# Nanobody design against the SelB winged-helix domain

The target is an elongation factor SelB fourth winged-helix domain-containing protein from a Chloroflexota bacterium.

Target sequence: MRVSDGVAFTTDAYREMAERVSAHIRANGSVTLAEVRDILSTSRKYSQALLEHMDAERITRRVGDARVLRRG

Starting nanobody, numbered sequentially along its chain: DVQLVESGGGLVQAGGSLRVSCAASGRTDKIAVMGWFRQAPGKEREFVAAIELSDDDTYYADSVKGRFTISRDSAKNTVYLQMNSLKPEDTAVYYCAASLRPDDDDSDDDDDDYYWGQGTQVTVSS

A model of the two together, with the target as the first chain:
Amino acid sequence: MRVSDGVAFTTDAYREMAERVSAHIRANGSVTLAEVRDILSTSRKYSQALLEHMDAERITRRVGDARVLRRG
Amino acid sequence: DVQLVESGGGLVQAGGSLRVSCAASGRTDKIAVMGWFRQAPGKEREFVAAIELSDDDTYYADSVKGRFTISRDSAKNTVYLQMNSLKPEDTAVYYCAASLRPDDDDSDDDDDDYYWGQGTQVTVSS
């Protein structure tokens, strides 16, 4: 699947990464871009593309410098 | 630029109530979400509550659900956090945050489109 800035994910990779990010948010209340980079051991660009896609799918919502899980 | 100013913090006894406010000024027409984080000494900043300015949808951390209510004045760029049934664990500096609408042309990094206030101290005594 394709997201912004020329970053692409397989469906399986996206599902796994989104779950790891979501689990962090459930445990901690929110996640920052820096935390996603650490969780996934990846670049800022890749992490931002993932978060923007999760925002577009209405899984997350950006608040300040962090994301929270949308109510659902 | 957007400026956020918090007010209304103070000292309150456990079980009591307090209302904090955040007034946004400057280029506020692009603000999409406003919300609250808090940080106690020696602890990481944590999310408290947020409100979507387009439809007033709300988000709460589990630790405050049922006790805190976020709202806004529809005529102003001011957001309120009503804090009821306060506990000593709620003691923290409360920070207002604002996120701008994402740029639809994808040319800019949206991580730079957020603002913080200076914080207001809330102290809950036992």

All structures and binding effects here are computed estimates, and only experiments could confirm them.

## CDR2 and CDR3 against the target's strands and helices

Q: Binder A50, in CDR2, rests against V63 on a target strand. What does A50I do?

A: It is predicted to be harmful, so the starting design remains the parent. The mutant has no reliable bound pose. Isoleucine probably needs more room than this spot offers.

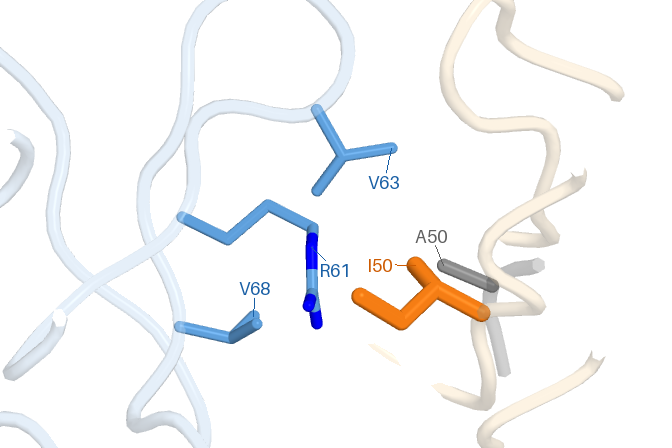
A50I near target R61, V63 and V68, with the old side chain gray, the new one orange and target residues blue. Each close-up shows one of several predicted models, with close polar atoms joined by dashes; the discussion ignores those that don't recur across predictions.

Q: Binder D110, in CDR3, forms salt bridges with target R62 and R67 and a hydrogen bond with Q48, but lies near the acidic E52 and D55. How does D110Y fare?

A: It is predicted to be harmless, and the parent stays. The tyrosine makes no lasting contact. Losing attraction and repulsion together may roughly cancel out.

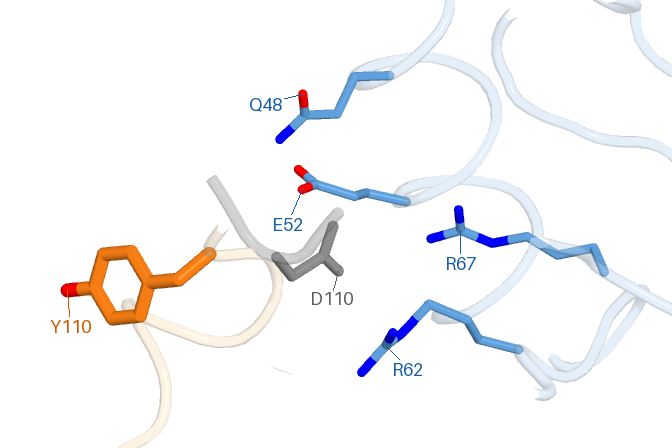
D110Y with target Q48, E52, R62 and R67.

Q: In CDR3, binder D109 pairs with target R44, while Y114 lies against the target's G64–D65 loop. What follows from D109P with Y114T?

A: Predicted affinity holds level, and neither is kept. P109 has no stable partner, while T114 still touches target G64 and hydrogen-bonds to R62. That bond may help offset the lost contacts.

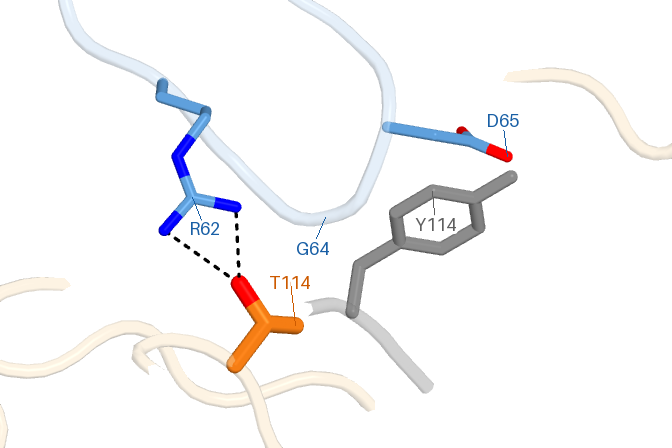
Y114T with target R62, G64 and D65.

Q: Binder Y59, in CDR2, lies against target R61, V68 and R70. What about Y59K?

A: This mutant comes out behind in the prediction and is dropped. No dependable pose emerges. A positive charge between target arginines is likely to be repelled.

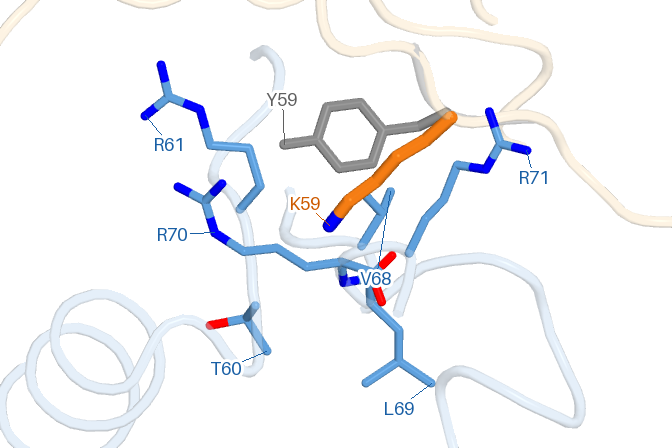
Y59K overlaid on the parent's pose, with target T60, R61 and V68 through R71.

## CDR1 and CDR3 around target R61 to G64

Q: In CDR3, binder S99 touches target R62 and hydrogen-bonds to the G64 backbone, while D112 has no regular partner. What do S99T and D112E do together?

A: They give a predicted gain, and this mutant becomes the parent. T99 retains the serine's contacts, E112 stays free, and binder D113 trades a backbone hydrogen bond to target R62 for a salt bridge. Threonine's added methyl may improve the fit, but the pair does not reveal which substitution matters.

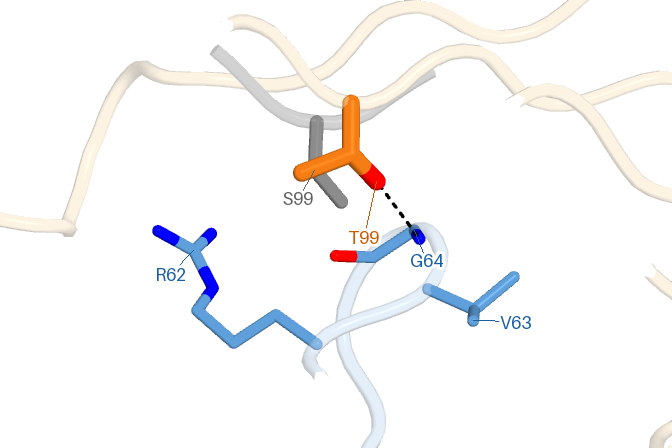
S99T with target R62, V63 and G64.

Q: In CDR1, binder A32 grazes target R61, and V33 sits against R61 and V63. How does A32Q with V33W turn out?

A: Predicted affinity falls sharply, and the pair is discarded. The mutant finds no convincing pose. Crowding against the target strand is plausible, though either larger residue could be responsible.

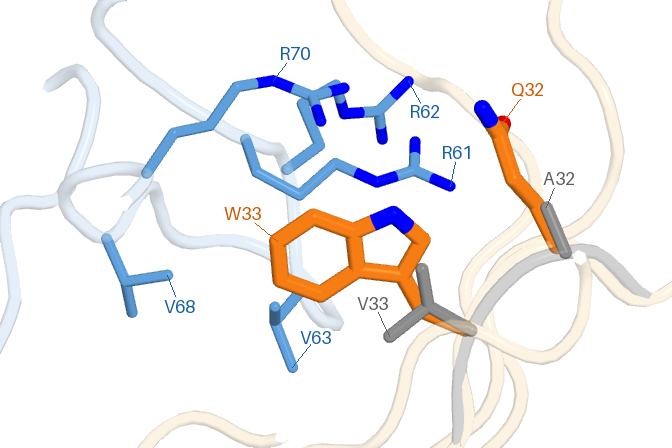
A32Q and V33W overlaid on the parent's pose, with target R61, R62, V63, V68 and R70.

Q: In the current parent, binder D110 still pairs with target R62 and R67 and sits near E52. What does D110Y do here?

A: It is predicted to be tolerated, without displacing the parent. This time the tyrosine lies against target E52, R62 and R67 and hydrogen-bonds to R67. These contacts may stand in for the salt bridges.

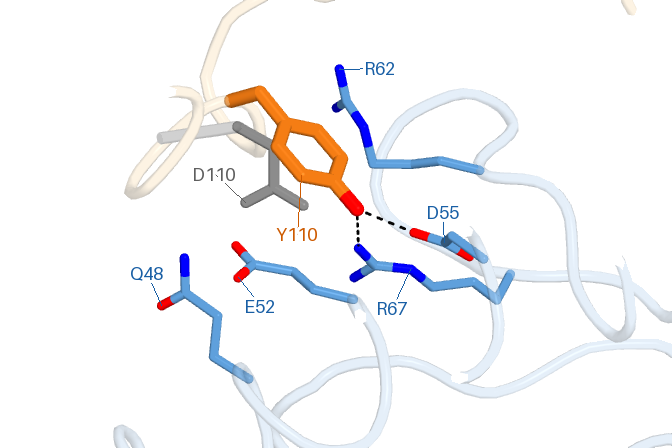
D110Y with target Q48, E52, D55, R62 and R67.

Q: Binder T99 touches target R62 and hydrogen-bonds to the G64 backbone. What is the effect of T99F?

A: The result is a large predicted loss, so threonine stays. No reliable pose is found. Phenylalanine's side chain cannot make the hydrogen bond and is probably too bulky to sit so near the target backbone.

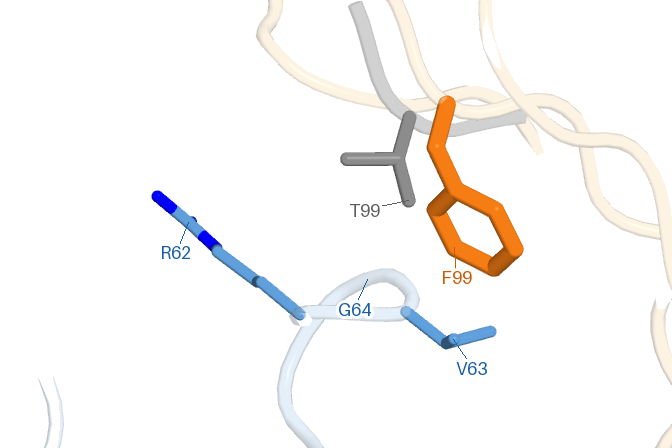
T99F with target R62, V63 and G64.

Q: What if the same binder threonine, beside target R62 and G64, is changed by T99N?

A: Predicted affinity rises sharply, making this mutant the parent. N99 keeps the bond to the target G64 backbone and leans on V63 instead of R62. The amide may offer better hydrogen-bond geometry. Elsewhere, binder V33 loses touch with target V63, and binder D110 with target R62.

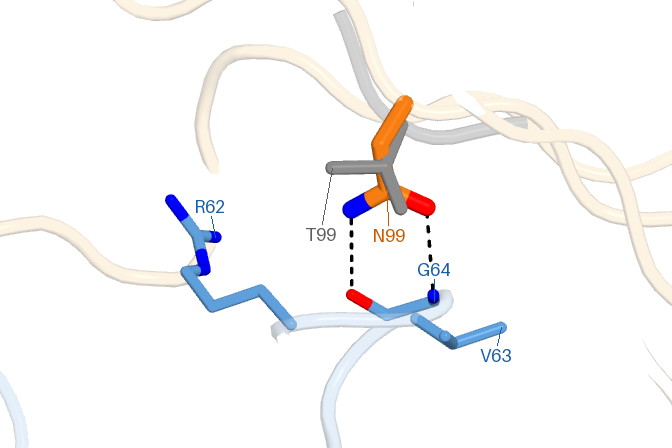
T99N with target R62, V63 and G64.

Q: Binder V33 now rests only on target R61. How does V33Q fare?

A: It is predicted to be very damaging and is not kept. The mutant lacks a trustworthy pose. Glutamine can hydrogen-bond to arginine, but this spot seems to need something compact and nonpolar.

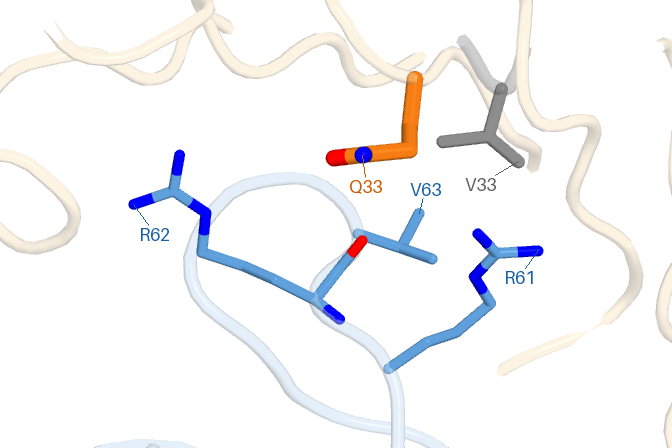
V33Q with target R61, R62 and V63.

Q: Binder E112 now makes a backbone hydrogen bond with target R62. What does the reversion E112D do?

A: The prediction is essentially unchanged, and E112 stays. D112 has no persistent contact, while binder D110 regains its salt bridge to target R62. This hints that the earlier paired gain owed more to S99T, although the background has since changed.

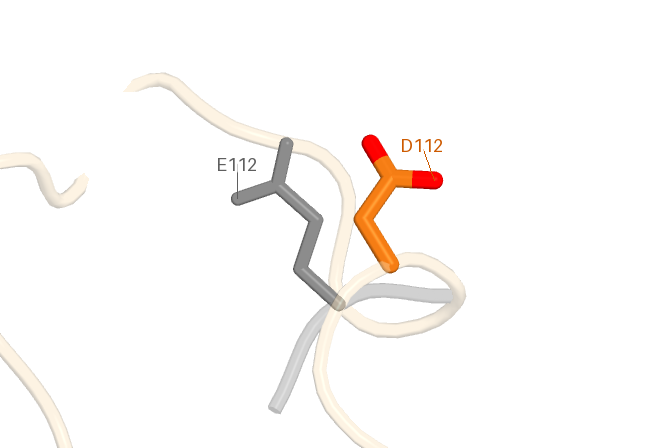
E112D, with no target residue near enough to draw.

Q: Binder N99 touches target V63 and bonds to the G64 backbone, and binder Y114 covers target G64 and D65. What comes of N99D with Y114V?

A: The mutant comes out far behind in the prediction and is set aside. The pose shifts: D99 keeps the backbone bond and pairs with target R62, while V114 reaches only G64. A charge at 99, reduced packing at 114, or both could be responsible. A new salt bridge is no guarantee of a predicted gain.

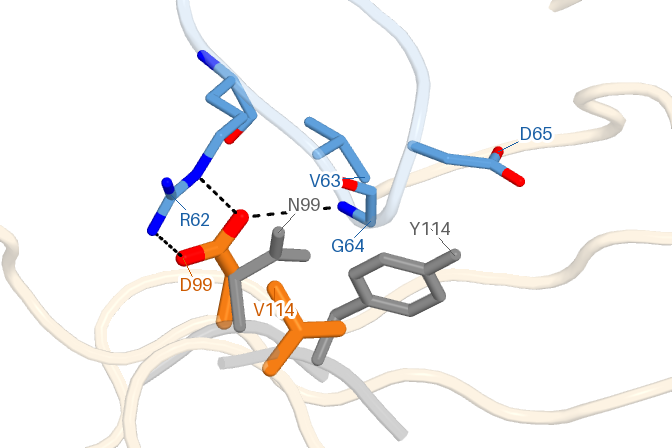
N99D and Y114V with target R62, V63, G64 and D65.

## CDR2 beside the target's C-terminal end

Q: Binder Y59 lies against target R61, V68 and R70, and now also hydrogen-bonds to R70. What does Y59F do?

A: It is predicted to be harmless, and the parent is retained. Phenylalanine keeps the packing and also touches target L69. The hydroxyl therefore seems dispensable.

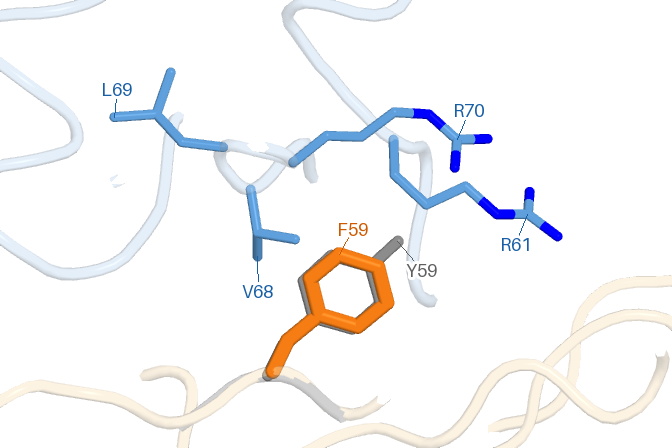
Y59F with target R61, V68, L69 and R70.

Q: Binder T58, in CDR2, has no steady partner in this parent, and D106, in CDR3, only brushes target D5. What about T58L with D106S?

A: There is no clear predicted gain or loss, and neither is adopted. L58 grazes target R71, and S106 makes no lasting contact. Both positions appear peripheral.

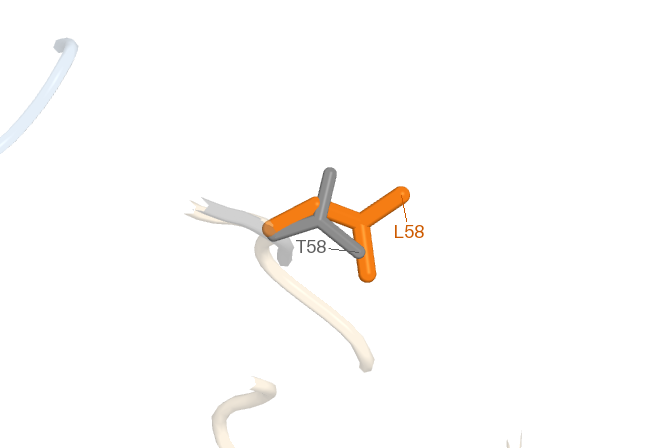
T58L, with no target residue in drawing range.

Q: How does Y59M fare, replacing the binder ring that meets target R61, V68 and R70?

A: It is predicted to be advantageous and becomes the parent. M59 packs against the same residues without the hydrogen bond. Binder D57 gains a salt bridge to target R70, binder V33 regains target V63, and binder D109 makes a backbone hydrogen bond with target R62. A flexible, uncharged side chain may settle between the valine and the arginine stems better than a ring, without lysine's repulsion.

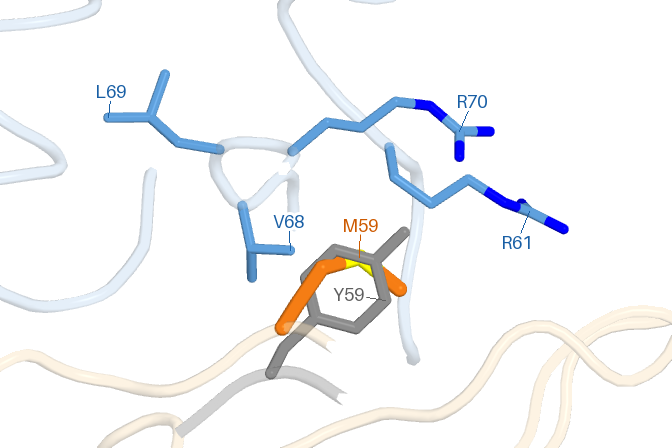
Y59M with target R61, V68, L69 and R70.

## The acidic stretch of CDR3

Q: Binder D113 has no regular target contact in this parent. What does D113E do?

A: Predicted affinity barely moves, so D113 stays. The glutamate also finds no partner, which probably explains why its extra length matters little.

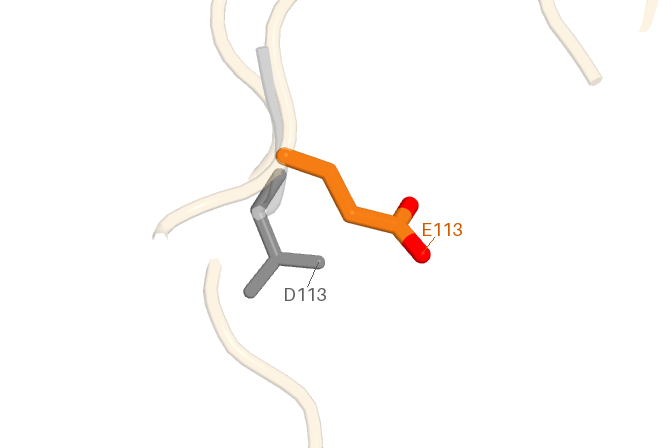
D113E, with no target residue close enough to show.

Q: Binder D111 only skims target R44, and D113 remains free. What happens with D111N and D113E together?

A: The pair is predicted to be tolerated but is not carried forward. N111 grazes target R62, E113 stays unpaired, and binder E112 gains a salt bridge to target R61. This acidic stretch seems able to swap partners at little cost.

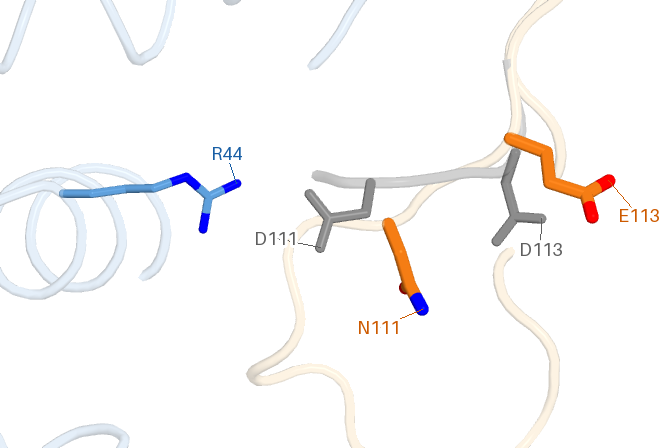
D111N and D113E with target R44.

## CDR1 and CDR2 beside the target's arginines

Q: With M59 in place, binder V33 touches both target R61 and V63. What does V33Q do in this setting?

A: It brings a large predicted loss, and valine stays. Once more there is no credible pose. The result in both backgrounds suggests that a longer polar side chain fits poorly against this strand.

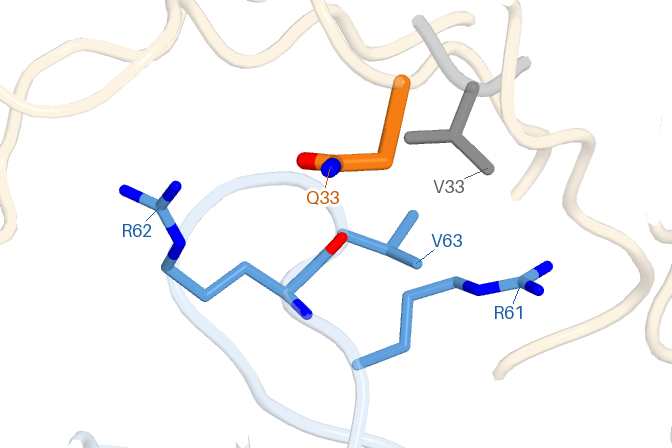
V33Q with target R61, R62 and V63.

Q: In CDR2, binder D57 forms salt bridges with target R70 and R71, and T58 brushes R71. How does D57S with T58Q fare?

A: The mutant comes out level in the prediction, leaving the parent in place. S57 has no stable contact, and Q58 only grazes target R70. The lost salt bridges may be too exposed to water to contribute much.

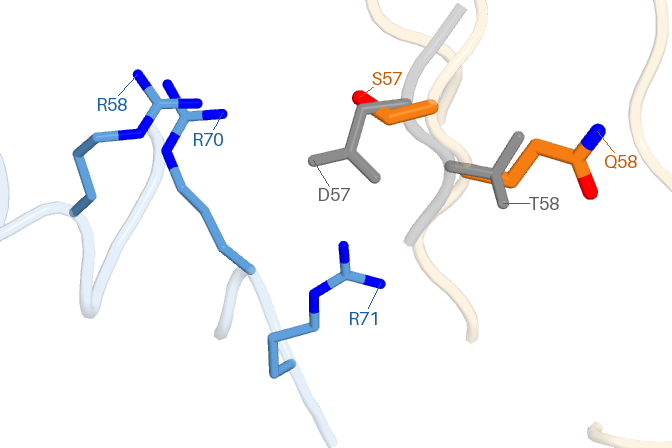
D57S and T58Q with target R58, R70 and R71.

## The interface as a whole

The best design carries Y59M, S99N (by way of threonine) and D112E. It comes out far ahead of the start in the prediction, with moderate confidence in its modelled interface.

Final sequence: DVQLVESGGGLVQAGGSLRVSCAASGRTDKIAVMGWFRQAPGKEREFVAAIELSDDDTMYADSVKGRFTISRDSAKNTVYLQMNSLKPEDTAVYYCAANLRPDDDDSDDDDEDYYWGQGTQVTVSS

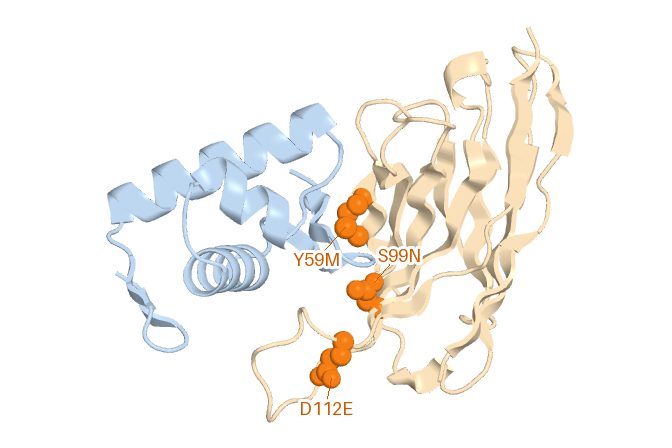
The final complex, with the target pale blue, the binder pale orange and side chains that differ from the start as orange spheres.

The predictions favor a close fit to the target's strands and turn from R61 to V68. Binder position 99 does best with asparagine, a small, neutral, polar residue that bonds to the target G64 backbone. Position 59 favors uncharged packing against target R61, V68 and R70, with methionine ahead of the aromatics. Compact, nonpolar V33 and A50 suit target V63.

Binder F37, F47 and W116 add framework packing, and salt bridges join binder R45 to target D65 and binder E52 to target R61 and R70, though none of these positions was varied. The acids at binder 57 and 109 to 113 appear individually replaceable, even on this arginine-rich surface.

The predictions argue against added bulk at binder 50, longer or polar residues at 33, a positive charge at 59 and an aromatic ring at 99. They also disfavor A32Q with V33W and N99D with Y114V, although neither pair shows how the loss divides between its substitutions.